# Tuning a minibinder against a head-to-tail adaptor

The target is a head-to-tail adaptor, or possibly one domain of it: MAVVQLASQEDVEAAFGRDLTPEEEERVGAILDKASELFRLASGQQFTPGRSTSRIKVNGGRAFLRQKPVTVIHTVTDDRGDDVPFELSPRWLTVPRISHEFVNVDYSHGGDVPDLVRLTIADVTRQVLSINPNAAEGVTQYSATTGPFTDQYTYATWAQGGATRLAPDDLAVAHSFRLRVPNVWVPS

The starting design is an 89-residue minibinder: GKLIEVEIKFDKDGNIYLEASNGKIAYLEKDSVEEDGNELTYYYTIKSGNREYKAELYTYESEDDEEQLKEQMEMVANIIEMYDEEEQQ

This is the structural model for those sequences.
Amino acid sequence: MAVVQLASQEDVEAAFGRDLTPEEEERVGAILDKASELFRLASGQQFTPGRSTSRIKVNGGRAFLRQKPVTVIHTVTDDRGDDVPFELSPRWLTVPRISHEFVNVDYSHGGDVPDLVRLTIADVTRQVLSINPNAAEGVTQYSATTGPFTDQYTYATWAQGGATRLAPDDLAVAHSFRLRVPNVWVPS
Amino acid sequence: GKLIEVEIKFDKDGNIYLEASNGKIAYLEKDSVEEDGNELTYYYTIKSGNREYKAELYTYESEDDEEQLKEQMEMVANIIEMYDEEEQQ
Repeated sequence: MAVVQLASQEDVEAAFGRDLTPEEEERVGAILDKASELFRLASGQQFTPGRSTSRIKVNGGRAFLRQKPVTVIHTVTDDRGDDVPFELSPRWLTVPRISHEFVNVDYSHGGDVPDLVRLTIADVTRQVLSINPNAAEGVTQYSATTGPFTDQYTYATWAQGGATRLAPDDLAVAHSFRLRVPNVWVPS
Repeated sequence: GKLIEVEIKFDKDGNIYLEASNGKIAYLEKDSVEEDGNELTYYYTIKSGNREYKAELYTYESEDDEEQLKEQMEMVANIIEMYDEEEQQ
């Protein structure tokens, strides 16, 4: 399964301020793959061109599309498969106010990767490459005893890309792209 | 209908209110906050005109994400306006 990377080797080299070593070149693809997929999971966004079919709750005649930017709306249907009239605005679809609790939307989305995303992924990749890959194959263990109990072990696998993680600051960047749709209702 | 934009403002007691581009004002009273790991759910009561609404807004432990809060509050304002339009019909 091919991963569309959110940053390039050239972006990583720019973050280092130098070309990669041959060892770094052997690793960079897998790290970029994993960092890109972790960022997508944390942000809920694909960023690069894609197509999605989603069942979306209609709130007050509005349906909020998760993936941005929207490039093409292919179909909007109800749960019976019948076409639903709609208007697309930058932030939502508007549908008839009285007819549907949910709509099924088939749409294309994505485009150029935002600079902030590209630079974040490049910096994550630089940091992972800066870790000695062979020294980290071992087990990192912590043992603490309180009373009669002994604590757990943590094991790390140093396969290509296996040590790649988003630090808290990088997760915060990813979360800033997550669509959050408020729930609003009239109390009884 | 045209998009409603909002400005997020704070009164002298720290309560959030929204000034909408259509001239309406909505006051938000924070009812409670729930935590689930690093995710936060804010529960608001929103008063606009003679009507009252409930809302759930979602964020993370860092409340530095002012842009996401603004985006959700703009969505709230537009959802509320749609409810108001339905009432008039």

The site has two main parts. One is a stretch near the target's C-terminus, from His175 to Pro187. The binder's fifth strand pairs with it, Lys54 and Glu56 making backbone hydrogen bonds to target Trp185 and Asn183. The other is a patch that includes target Gly60, Arg62, Phe64, Arg91, Trp92 and Arg97, covered by the binder's helix and the loop after it. The helix also reaches target Pro182 and Val184, linking the two parts.

All structures and binding effects here, however plausible, are computed predictions rather than measurements. Each mutant is compared with the baseline, the best design up to that point.

## The paired strand and its surroundings

The first mutant changes binder Glu63 to Lys, and is expected to leave affinity about where it was. Neither side chain holds a steady contact with the target from this loop, which probably explains why reversing the charge matters so little. Small rearrangements elsewhere, including new hydrogen bonds from binder Gln72 and Tyr83 to the target backbone, bring no net benefit. The starting design remains the baseline.

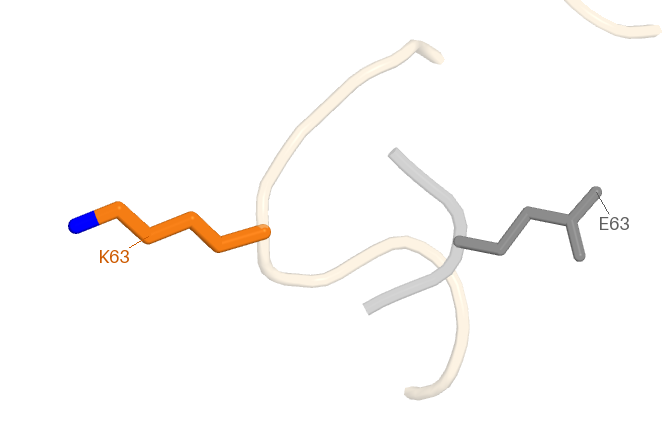
Binder Glu63 to Lys, with the old binder laid onto the new pose; the old side chain is gray and the new one orange, while target residues, blue in other close-ups, are too distant to draw. Dashes in these pictures mark polar contacts in a single prediction; a bond that most other predictions lack is treated as absent in the text.

Changing Tyr53 to Ile, in the binder's fifth strand, is expected to hurt. The tyrosine rests against target Val186, whereas the mutant cannot be placed on the target with confidence. Isoleucine generally suits a strand, so the likelier problem is losing the reach and broad face of the ring. Tyr53 stays.

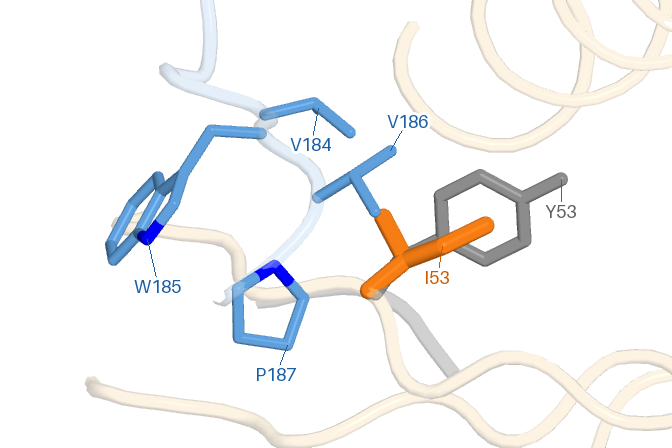
Binder Tyr53 to Ile, with the mutant laid onto the earlier pose beside target Val184, Trp185, Val186 and Pro187.

Next door, binder Lys54 to Leu is computed to be unfavorable. Besides pairing through its backbone, the lysine lies against target Trp185 and Pro187. With leucine, no reliable complex emerges. Leucine could in principle make the same backbone hydrogen bond, which suggests that the side chain matters: a long, flexible lysine may lie along a tryptophan ring more easily than a branched one. The change is dropped.

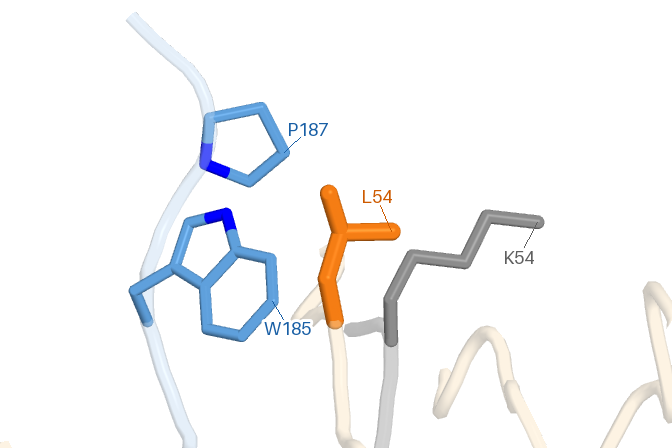
Binder Lys54 to Leu, with target Trp185 and Pro187.

In the binder's helix, Ile79 to Phe is expected to reduce affinity. Isoleucine makes a nonpolar contact with target Val184, and the mutant's binding geometry is uncertain. Phenylalanine is also hydrophobic, but its rigid ring may be too large for the space between helix and target. The baseline keeps Ile79.

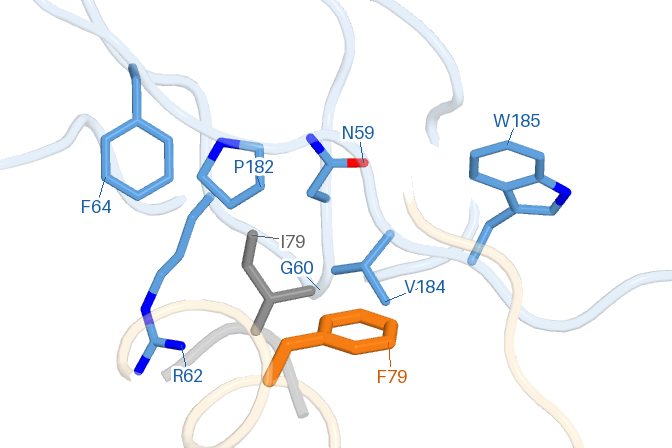
Binder Ile79 to Phe, among target residues including Asn59, Phe64, Pro182 and Val184.

Binder Asp65 to Lys, early in the helix, is computed to be roughly neutral. The position has no lasting contact with the target before or after, and the shifts elsewhere resemble those seen with Glu63 to Lys. Charge seems to count for little in this corner of the binder, and Asp65 is retained.

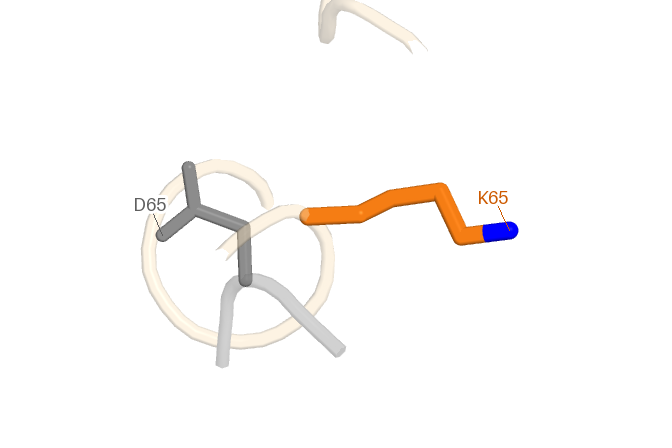
Binder Asp65 to Lys, with the old binder laid onto the new pose and no target residue near enough to draw.

Back on the fifth strand, binder Leu57 to Ile is expected to make little difference. Leucine sits against target Pro182, which isoleucine only grazes. Meanwhile binder Tyr58 picks up that proline, binder Glu63 forms a salt bridge with target Arg180, and binder Tyr83 meets target Trp185. These gains may offset the looser fit. The baseline is unchanged.

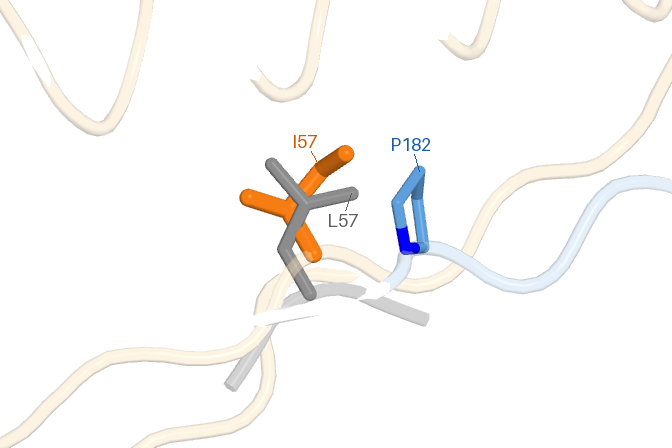
Binder Leu57 to Ile, next to target Pro182.

## The helix end and the target loop around Gly60

One mutant combines binder Asn78 to Ala with Met82 to Phe, and is expected to enhance affinity greatly. In the helix, Ala78 keeps the contact that asparagine had with target Trp92, and its backbone now hydrogen-bonds to target Arg62. In the following loop, Phe82 keeps methionine's contacts with target Gly60, Arg62 and Arg97 and adds Gly61. Binder Glu81 also gains a salt bridge to target Arg62.

Alanine favors a helix and may allow a closer approach, while a flat ring can lie well on the exposed backbone of a glycine-rich loop. Because the changes arrive together, neither can claim the gain alone. Both enter the new baseline.

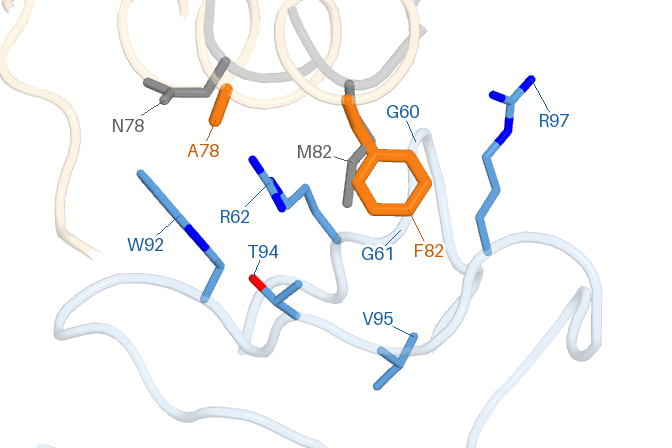
Binder Asn78 to Ala and Met82 to Phe, with target residues including Gly60, Gly61, Arg62, Trp92 and Arg97.

Pairing binder Val76 to Leu with the reversal of Phe82 to Met is computed to be unfavorable. Valine touches target Pro182 and Val184 from the helix, but leucine keeps only Val184. Methionine holds target Gly60 and Arg97 and reaches Asn59, yet gives up Gly61 and Arg62. The salt bridge from binder Glu74 to target Arg91 also disappears. Either change could be responsible, and neither is kept.

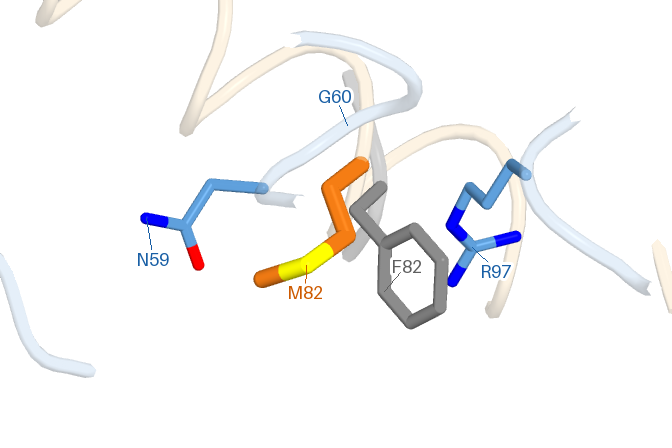
Binder Phe82 to Met, with the old binder laid onto the new pose near target Asn59, Gly60 and Arg97.

Binder Phe82 to His, on its own, is expected to reduce affinity. Histidine still covers target Gly60 and Gly61 but loses Arg62 and Arg97, and a new hydrogen bond from binder Gln68 to the backbone of target Ser176 does not compensate. A flat ring alone is apparently not enough; the larger, less polar phenyl ring may fit better against the arginine side chains. Phe82 stays.

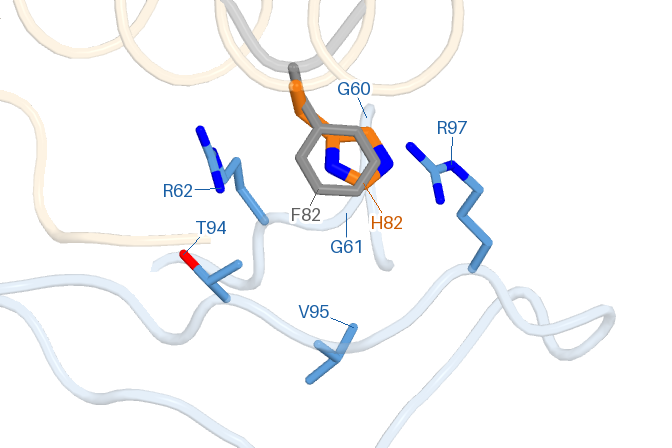
Binder Phe82 to His, with target Gly60, Gly61, Arg62, Thr94, Val95 and Arg97.

## The surface around target Pro182 and Phe64

Changing binder Leu57 to Tyr is expected to hurt badly. Leucine contacts target Pro182, and with tyrosine there is no trustworthy placement of the binder. Since isoleucine was tolerated here in the starting design, the position seems to accept a medium aliphatic side chain but not a long ring with a polar tip. The mutant is set aside.

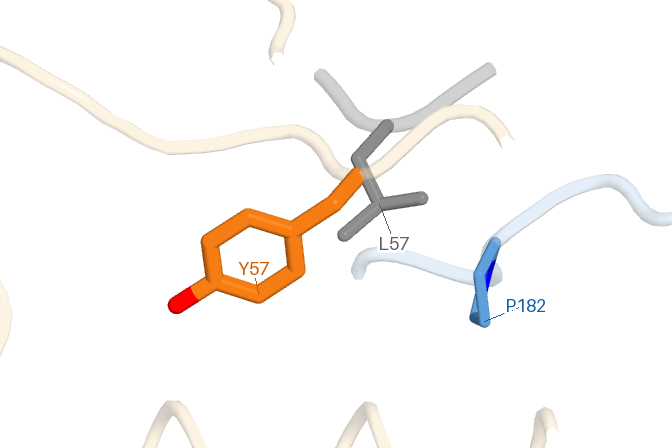
Binder Leu57 to Tyr, beside target Pro182.

For Met75 to Gln, in the binder's helix, the computed effect is strongly unfavorable. In the baseline, methionine nestles among target Phe64, Leu179, Val181 and Pro182. Glutamine retains Phe64 and Pro182 and touches Trp92, but loses Leu179 and Val181. Salt bridges from binder Glu71 and Glu81 to target Lys68 and Arg62 also break, although binder Glu85 gains one with target Arg97. The two side chains are similar in length, so the likely cost is placing a polar amide in a hydrophobic pocket. Met75 is retained.

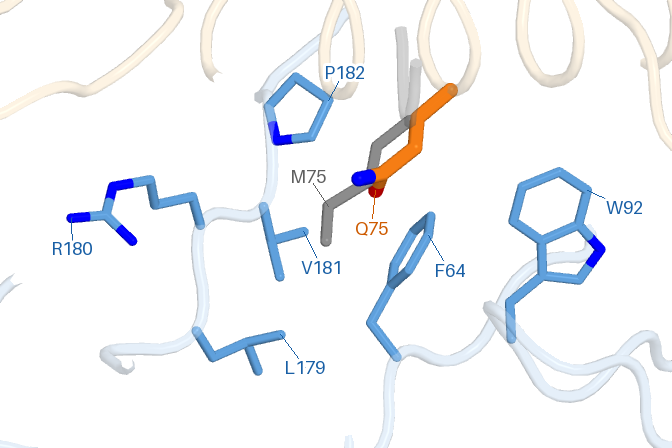
Binder Met75 to Gln, among target Phe64, Trp92 and Leu179 through Pro182.

Together, binder Tyr60 to Glu and Ile79 to Arg are expected to reduce affinity sharply. In the baseline, the strand's Tyr60 lies against target His175 and Arg180, and the helix's Ile79 against target Asn59, Phe64 and Val184. The mutant yields no dependable complex to inspect. Losing the aromatic surface and burying a charge are both plausible causes, but they cannot be separated. Both changes are discarded.

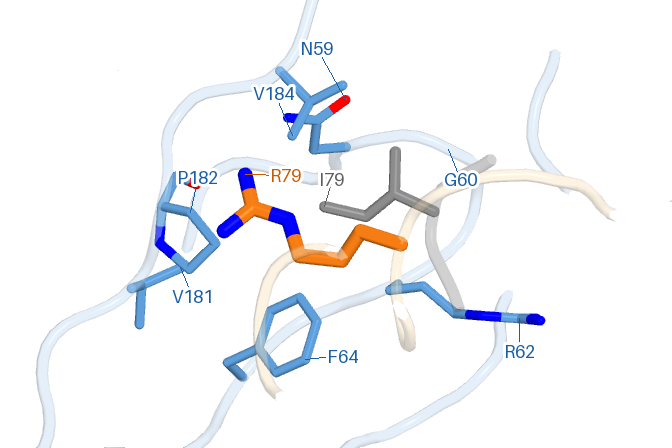
Binder Ile79 to Arg, with the mutant laid onto the earlier pose near target residues including Asn59, Arg62, Phe64 and Val184.

## The target's arginines and the rim of the site

Near the binder's C-terminus, Glu86 to Asp is expected neither to help nor to hurt appreciably. The shorter aspartate loses some surface contact with target Arg97 but preserves the salt bridge to it. This loop can apparently present either acid to the arginine. The baseline keeps Glu86.

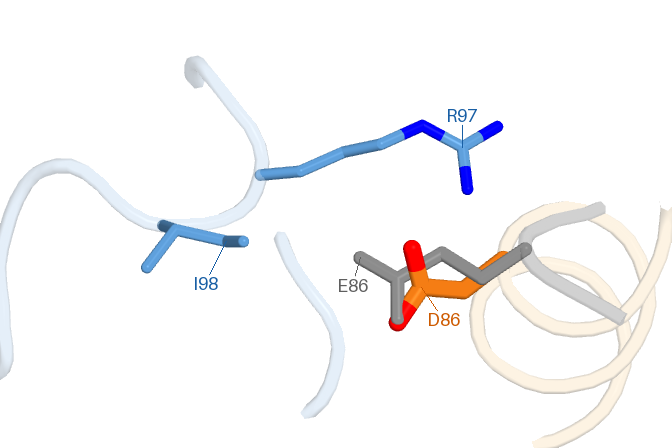
Binder Glu86 to Asp, with target Arg97 and Ile98.

The mutant carrying binder Glu74 to Asp and Tyr83 to Phe is computed to be unfavorable. In the helix, aspartate maintains both the close contact and the salt bridge with target Arg91. In the loop, Tyr83 rests on target Gly60, whereas phenylalanine leaves it and only brushes target Val186. The visible loss is at position 83, but aspartate is also a poorer helix former, so the cause remains open. Neither change is carried forward.

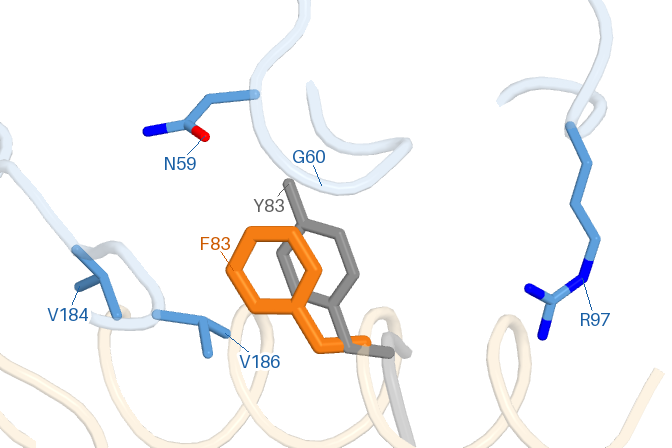
Binder Tyr83 to Phe, with target Asn59, Gly60, Arg97, Val184 and Val186.

Leu3 to Glu, in the binder's N-terminal loop, is expected to help greatly. In the baseline, leucine only skims target Pro90, and glutamate makes no persistent target contact. Elsewhere, binder Tyr53 gains target Trp185 while binder Val76 loses target Val184. These contacts do not explain so large an effect. Longer-range attraction to the target's arginines is one untested possibility. Glu3 joins the baseline.

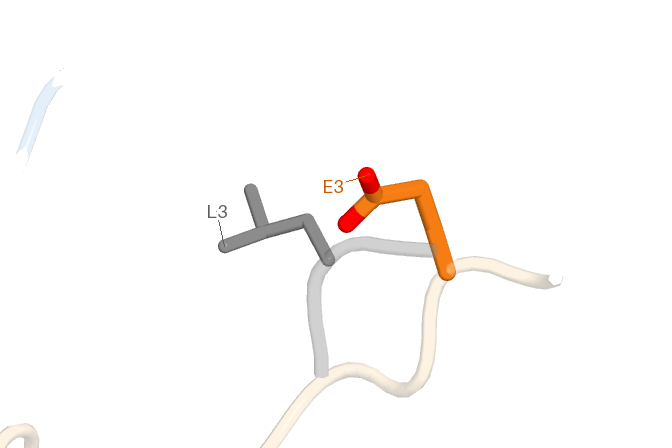
Binder Leu3 to Glu, with the old binder laid onto the new pose and no target residue within drawing range.

Combining binder Asp31 to Glu with Glu81 to Ala is expected to reduce affinity. Position 31, in the third strand, has no steady target contact in either form. Alanine at 81 removes the salt bridge to target Arg62. Binder Tyr53 also loses target Trp185, though binder Val76 regains target Val184 and binder Phe82 and Glu86 settle against target Arg97. The missing salt bridge is a plausible cause, but it is not tested alone. The baseline stands.

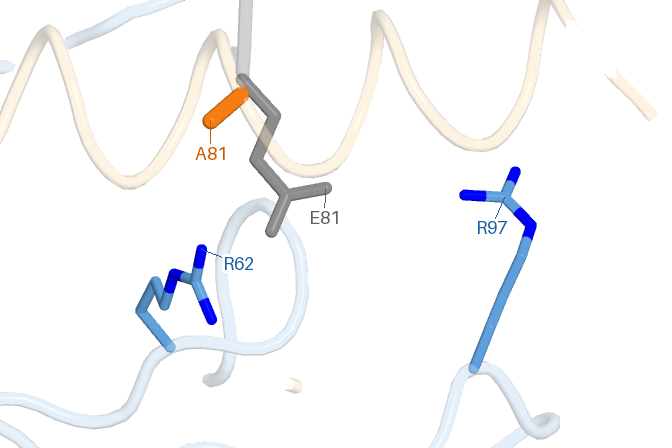
Binder Glu81 to Ala, with target Arg62 and Arg97.

## The whole interface

The best design carries Leu3 to Glu, Asn78 to Ala and Met82 to Phe. It is expected to bind far better than the starting design, and its interface is modelled with confidence.

Its sequence is: GKEIEVEIKFDKDGNIYLEASNGKIAYLEKDSVEEDGNELTYYYTIKSGNREYKAELYTYESEDDEEQLKEQMEMVAAIIEFYDEEEQQ

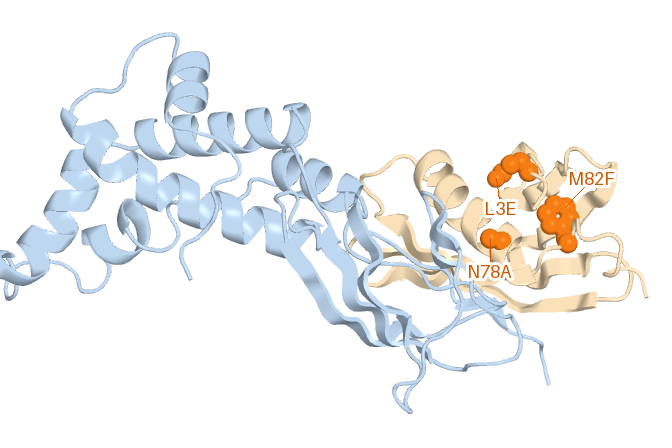
The final complex, with the target pale blue, the binder pale orange and the side chains that differ from the start as orange spheres.

The predictions favor a binder strand that pairs with target Asn183 and Trp185 through the backbones of Glu56 and Lys54. Along that strand they prefer tyrosine at 53, a long lysine at 54 and a medium aliphatic residue at 57, with Tyr60 lying against target His175 and Arg180. From the helix, they favor nonpolar Met75 and Ile79 against the surface formed by target Phe64, Val181, Pro182 and Val184.

Around the helix end, the favored combination is a small Ala78 with Phe82. Phenylalanine fares better there than histidine, although it is not among the final model's steady contacts. At the rim, the favored design keeps acids at 74 and 81, facing target Arg91 and Arg62, and has glutamate at 3 for reasons the contacts leave unclear.

The computed results argue against aromatic rings at binder positions 57 and 79, a polar amide at 75, and branched aliphatic replacements at 53 and 54. More tentatively, since the evidence comes from paired changes, they also discourage adding charges at 60 and 79 or removing the acid at 81.